# Fitting a nanobody to the helical surface of ribosomal protein bS16

The helices of bS16, a small-subunit ribosomal protein from Pseudomonadota, posed a mixed chemical problem. Acidic and basic side chains lay among nonpolar ones, so a binder had to cover greasy surface without burying unpartnered charge.

Target sequence: MSLKIRLSRGGKKSQPCYRIVVANSTSPRDGKFIENIGYYHPTLPDTGKRLSLDSERFLYWFKIGARPTDRVARLAHKTSELKAVVSEFFNPQKNKKSKESN

Starting nanobody: QVQLVESGGGLVRPGGSLRLSCAASGSTSDIYLMGWYRQAPGKQRELVARIFFNGYIKYADSVKGRFTISRDNAKNAVYLQMNSLKPEDTAVYYCNAKSVRDPSAQYWGQGTQVTVSS

Co-folded model of the target and the binder:
Amino acid sequence: MSLKIRLSRGGKKSQPCYRIVVANSTSPRDGKFIENIGYYHPTLPDTGKRLSLDSERFLYWFKIGARPTDRVARLAHKTSELKAVVSEFFNPQKNKKSKESN
Amino acid sequence: QVQLVESGGGLVRPGGSLRLSCAASGSTSDIYLMGWYRQAPGKQRELVARIFFNGYIKYADSVKGRFTISRDNAKNAVYLQMNSLKPEDTAVYYCNAKSVRDPSAQYWGQGTQVTVSS
Repeated sequence: MSLKIRLSRGGKKSQPCYRIVVANSTSPRDGKFIENIGYYHPTLPDTGKRLSLDSERFLYWFKIGARPTDRVARLAHKTSELKAVVSEFFNPQKNKKSKESN
Repeated sequence: QVQLVESGGGLVRPGGSLRLSCAASGSTSDIYLMGWYRQAPGKQRELVARIFFNGYIKYADSVKGRFTISRDNAKNAVYLQMNSLKPEDTAVYYCNAKSVRDPSAQYWGQGTQVTVSS
């Protein structure tokens, strides 16, 4: 049984927004989660309202053993207080475009 | 179980400096953050500074640029260098630690008095 920090889809079909949540890896991707620690609105301008991530809660869960998905690690890597912690999970050379994004 | 012991408080004139120390003992490997809070008479306890296991630091706005928190992992200790002290900094300063082992529990020291007065 392992904990993941992952995106959970919210919002309207034409205006996607994501919650950043801690959840058990065995939970369905749209199922229950343990804690909401932020949001990501990919359609907003990059003016500082696009990403909100509670660094204190991220570090708490990470210390326990929770691990971010690739997408969450990429977002956390943009946050100065989390960059070093997530660097081993972020691989900028990895080709993510082979995934058919749903 | 974590025990915290503060030291370094005292009386100082405005503009002076003090260095607070907090030594942690016990089950310290599970600590994910340590820090300093303060409480002035008749006021709520407030965050002053905290440092996480990964080195991330957060300061209260009122102390930014004047106070510096640091950590010595070998000694399981945190320090608060307080410069340019003001009468408004007068309070009991408490060392605090949070452990992942008991997510509802925090550990507190007994507190050390800091008085800034002419």

All structures and binding effects here were computed, and none should be taken as an experimental finding. Numbering runs sequentially along each chain, not by an antibody scheme. Each variant was built on and compared with the incumbent, the best design so far. The first incumbent was the starting nanobody, which had no reliable placement on the target.

## R50->G

This substitution removed a CDR2 arginine that had no assignable contacts. With it applied, predicted binding went down, and the starting design stayed. The variant could not be placed reliably either, so no contact explained the decline.

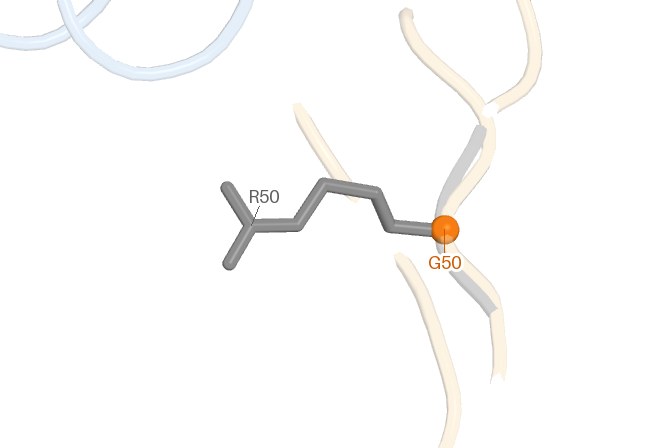
R50->G, with the old binder laid onto the new pose and no target residue close enough to draw; close-ups show old side chains in gray, new ones in orange and target residues in blue. Throughout, dashed lines are the polar contacts of just the one model drawn; the text counts only contacts that most of the models share.

## L33->Y + Y56->W

Neither L33 in CDR1 nor Y56 in CDR2 had a known partner. When the binder took on both substitutions, its predicted engagement was greatly enhanced, and this variant became the incumbent.

A defined pose emerged, with binder W56 against target S55, E56, L59 and E81, while Y33 made no consistent contact. The broad indole plausibly anchored CDR2, although the pairing left the credit unassigned.

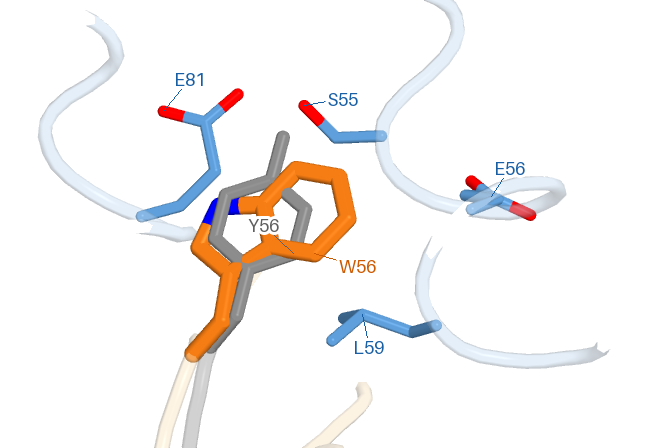
Y56->W with target S55, E56, L59 and E81.

## F53->Y + P103->D + S104->E

Binder F53 in CDR2 had rested on target L59 and K63. In CDR3, P103 had touched target Y60, and S104 had no regular partner. Predicted affinity improved, and all three substitutions were carried forward.

Y53 kept the ring contacts and added hydrogen bonds to the backbone of target L59 and K63. D103 had no stable contact, but E104 lay against target Y60 and formed a salt bridge with R57. These polar gains probably outweighed a new approach of binder K98 to the like-charged R57.

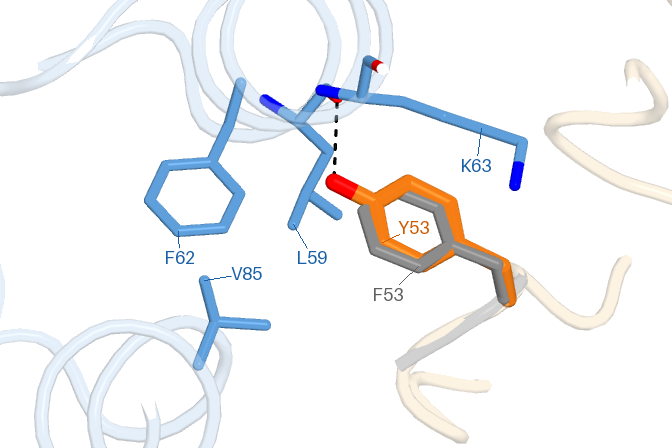
F53->Y with target L59, F62, K63 and V85.

## D103->Y

Binder D103 had no lasting contact with the target. Modeling tyrosine there appeared to leave binding essentially unaffected, so aspartate stayed. The ring found no steady partner either, suggesting that this position lay outside the working interface.

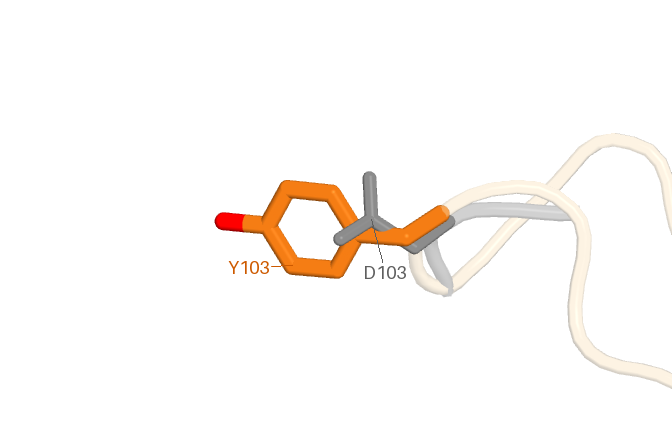
D103->Y, with no target residue close enough to draw.

## F52->E + E104->D

Binder F52 in CDR2 had covered target E56 and L59, while E104 reached R57 and Y60. The pair rendered the binder far less potent in prediction and was dropped.

The pose became uncertain. A carboxylate beside target E56 would invite repulsion, and the shorter aspartate might have missed R57, but the effects were not separated.

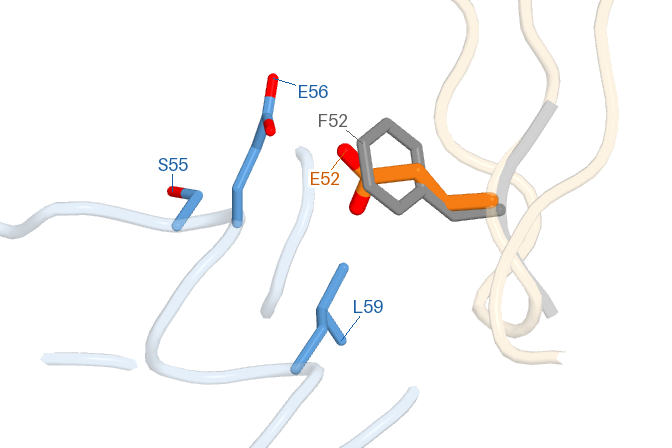
F52->E with target S55, E56 and L59, the variant laid onto the earlier design's pose.

## I31->L

Binder I31 in CDR1 had only grazed target K63. With leucine in its place, computed binding fell, and the incumbent stood.

L31 grazed K63 too, but CDR3 changed partners: D103 took over target R57 and Y60 from E104, and binder V100 gained a backbone hydrogen bond to Y60. That rearrangement may have been less favorable, though the contacts did not show why.

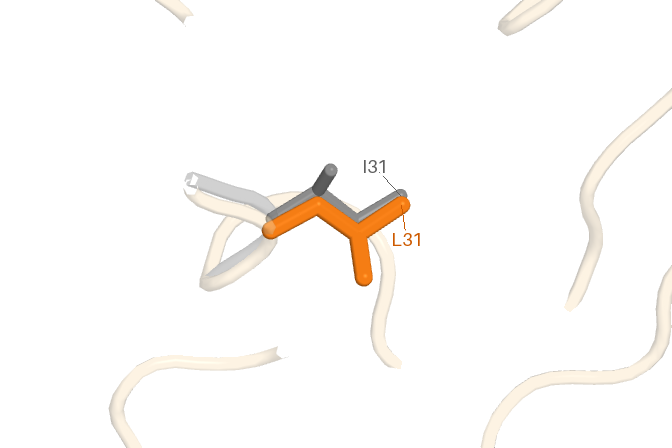
I31->L, with no target residue close enough to draw.

## Y32->L

Binder Y32 in CDR1 had leaned on target Y60 and K63. Once the binder took on leucine, its modeled engagement was enhanced, making this the incumbent.

L32 sat against target L59 and Y60, and the salt bridge to target E56 passed from binder K58 to binder K98. The smaller aliphatic side chain probably fitted this nonpolar patch better and may have let K98 reach the acid.

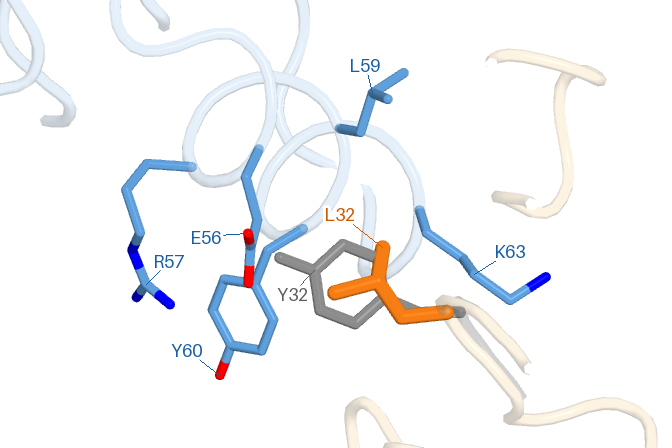
Y32->L with target E56, R57, L59, Y60 and K63.

## F52->V

Here the binder's phenyl ring over target E56 and L59 was exchanged for valine. Predicted affinity declined steeply, and F52 was retained.

V52 scarcely reached L59, and binder W56 also lost its contact with target E56. Valine was still hydrophobic, so the ring's size and shape likely mattered, both for covering the helix and for supporting the tryptophan.

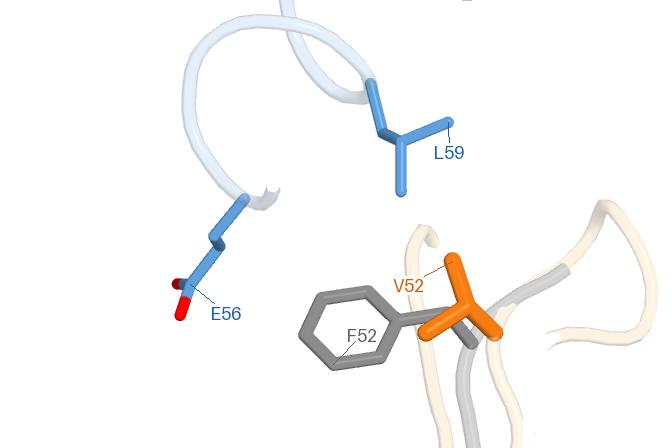
F52->V with target E56 and L59.

## L32->D + Y53->N

Binder L32 had contacted target L59 and Y60, while Y53 lay along L59 and K63 and hydrogen-bonded to the L59 backbone. As modeled, the pair appeared to impair binding severely and was not kept.

No dependable pose remained. Both replacements were small and polar, which probably left the surface around target L59 poorly covered.

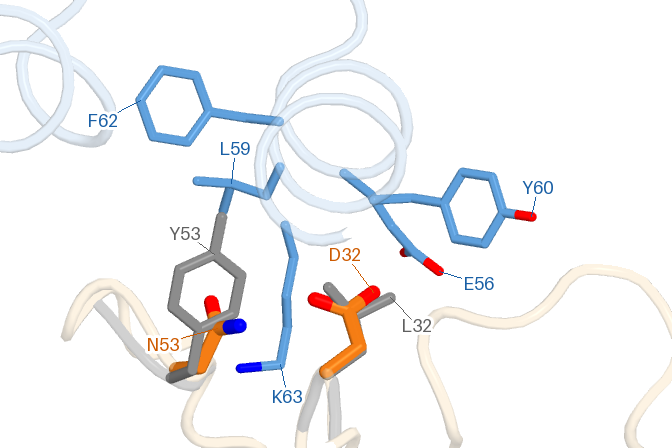
L32->D + Y53->N with target E56, L59, Y60, F62 and K63, the variant laid onto the earlier design's pose.

## D30->Y + Y53->W + W56->N

Binder D30 in CDR1 had brushed target K63, Y53 had held L59 and K63, and W56 had spanned S55, E56, L59 and E81. This variant was predicted to be far less potent than the incumbent and was set aside.

Its position on the target was unresolved. Asparagine could not match the indole's area, and tryptophan at 53 lacked tyrosine's hydroxyl, but no single substitution could be blamed.

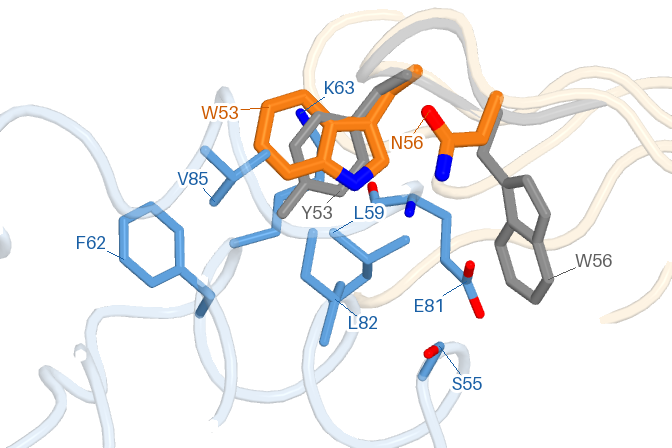
Y53->W + W56->N with target S55, L59, F62, K63, E81, L82 and V85, the variant laid onto the earlier design's pose.

## L32->I + Y33->E

Binder L32 had rested on target L59 and Y60, and Y33 by now lightly touched target E56. With both replaced, predicted binding dropped sharply, and the incumbent was unchanged.

The complex had no well-defined arrangement. Glutamate may have been repelled by target E56, or isoleucine's branching near the backbone may have spoiled the fit.

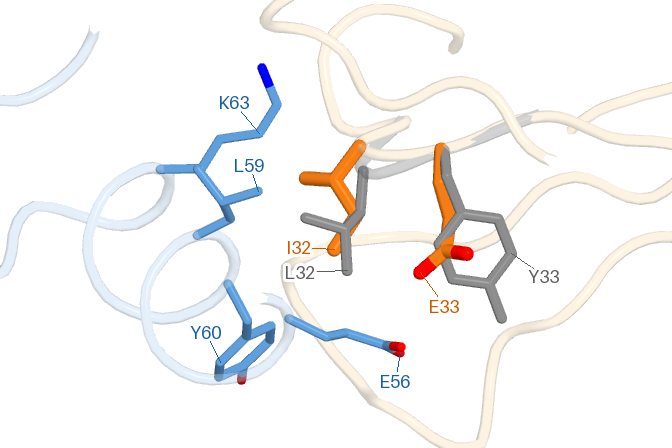
L32->I + Y33->E with target E56, L59, Y60 and K63, the variant laid onto the earlier design's pose.

## L32->F

Phenylalanine replaced the binder leucine that met target L59 and Y60. Engagement was predicted to be impaired, so leucine stayed.

F32 kept those contacts and extended to target E56, but binder K98 lost its salt bridge to that residue. The bridge had also been absent with tyrosine at 32, suggesting that a ring here interfered with the pairing.

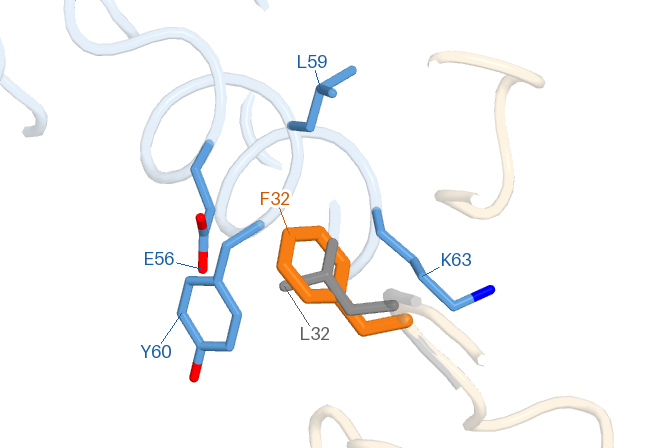
L32->F with target E56, L59, Y60 and K63.

## S29->Q + I31->Y + W56->K

In CDR1, binder S29 had made a backbone hydrogen bond to target K63, which I31 just reached. Binder W56 had covered target S55, E56, L59 and E81. Computed affinity showed a large decline, and the variant was discarded.

It could not be positioned with confidence. Lysine might have complemented the nearby glutamates but offered no flat face for packing, and the CDR1 substitutions may also have contributed.

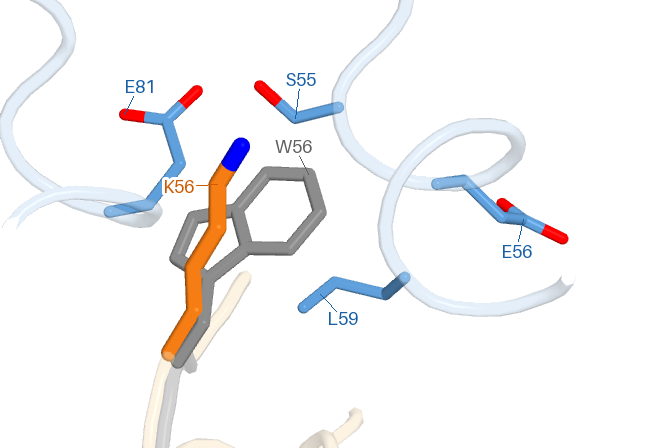
W56->K with target S55, E56, L59 and E81, the variant laid onto the earlier design's pose.

## Y53->R + N54->D + V100->L

Binder Y53 had engaged target L59 and K63. Its neighbor N54 had touched L59 and V85 and hydrogen-bonded to the E81 backbone, while V100 in CDR3 nestled against target Y60, K63 and I64. The modeled combination appeared to weaken binding greatly and was not adopted.

No trustworthy pose was found. Arginine near target K63 and aspartate near E81 would each bring like charges together, and leucine might have crowded the valine's site.

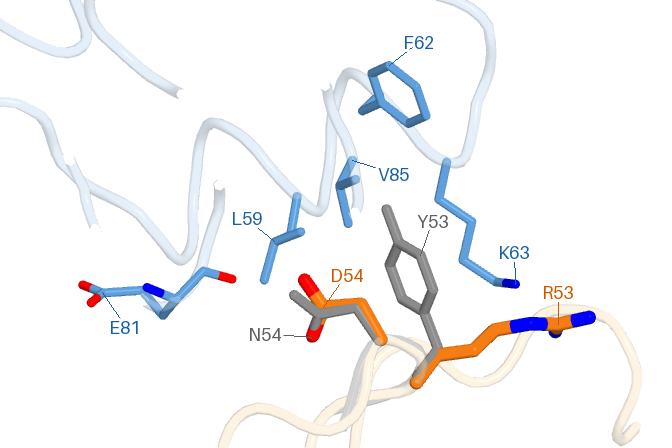
N54->D + Y53->R with target L59, F62, K63, E81 and V85, the variant laid onto the earlier design's pose.

## I31->V + W56->H

Binder I31 had made marginal contact with target K63, whereas W56 lay across S55, E56, L59 and E81. Together the substitutions made the binder less potent in prediction, and the incumbent remained.

V31 still skimmed K63, but H56 retained only target E81. The smaller ring's reduced coverage was the likelier cause.

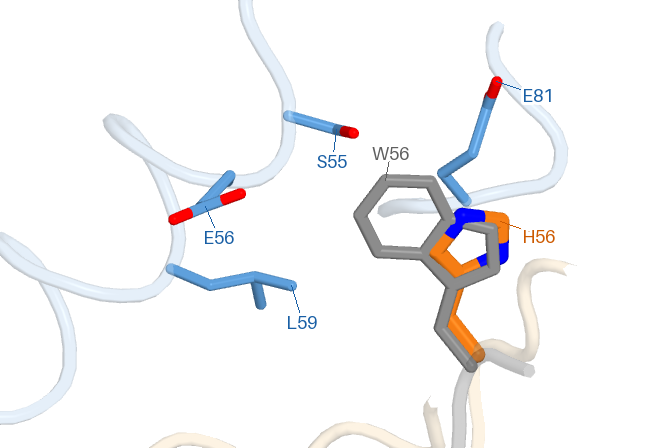
W56->H with target S55, E56, L59 and E81.

## I31->V

This variant shortened only binder I31, at the fringe of target K63. Predicted binding stayed about flat, and isoleucine was kept. Valine made the same glancing contact, so the missing methyl group apparently mattered little.

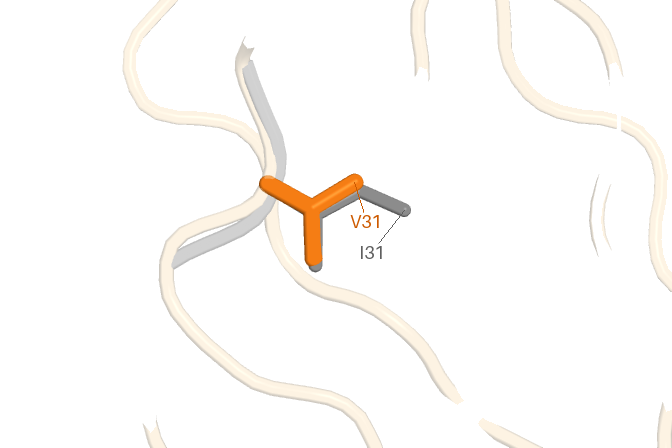
I31->V, with no target residue close enough to draw.

## W56->H

Histidine alone replaced the binder tryptophan spanning target S55, E56, L59 and E81. Modeled engagement was heavily impaired, and W56 stayed.

H56 again touched only E81, supporting the inference that the indole's breadth was important. The contacts did not explain why the loss was larger than with I31->V alongside.

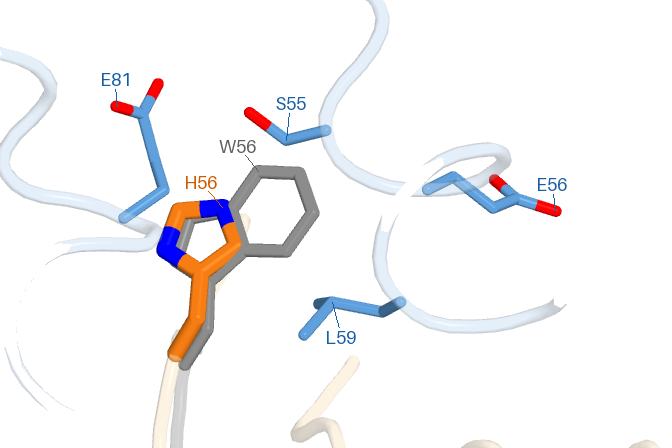
W56->H with target S55, E56, L59 and E81.

## The resulting design and what bS16 favored

The best design carried Y32->L + L33->Y + F53->Y + Y56->W + P103->D + S104->E. It had a confidently modeled interface and was predicted to bind far better than the start.

Final nanobody: QVQLVESGGGLVRPGGSLRLSCAASGSTSDILYMGWYRQAPGKQRELVARIFYNGWIKYADSVKGRFTISRDNAKNAVYLQMNSLKPEDTAVYYCNAKSVRDDEAQYWGQGTQVTVSS

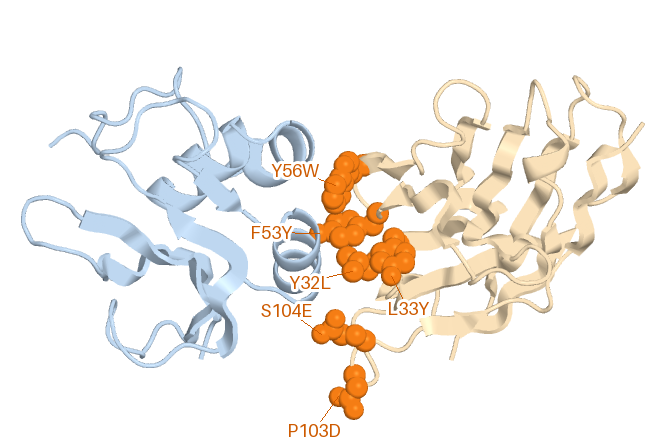
The whole final complex, with the target in pale blue, the binder in pale orange and side chains that differ from the start as orange spheres.

The predictions favored nonpolar cover centered on target L59 and Y60. Large aromatics suited binder F52 and W56, where smaller side chains were costly even as single substitutions, while leucine suited position 32 better than either ring tried. Binder V100 extended the cover to target K63 and I64.

Polar contacts surrounded this core. Binder Y53 and N54 hydrogen-bonded to the target backbone at L59 and E81, and the backbone of binder S29 bonded to K63. Binder R50 and K98 paired with target E56, and binder E104 with R57. Most of these roles were not tested singly.

Position 103 accepted aspartate or tyrosine, and position 31 accepted isoleucine or valine but fared worse with leucine. The predictions argued against shrinking the CDR2 aromatics or enlarging L32 and, less directly, against placing acids near target E56 or E81 or a base near K63.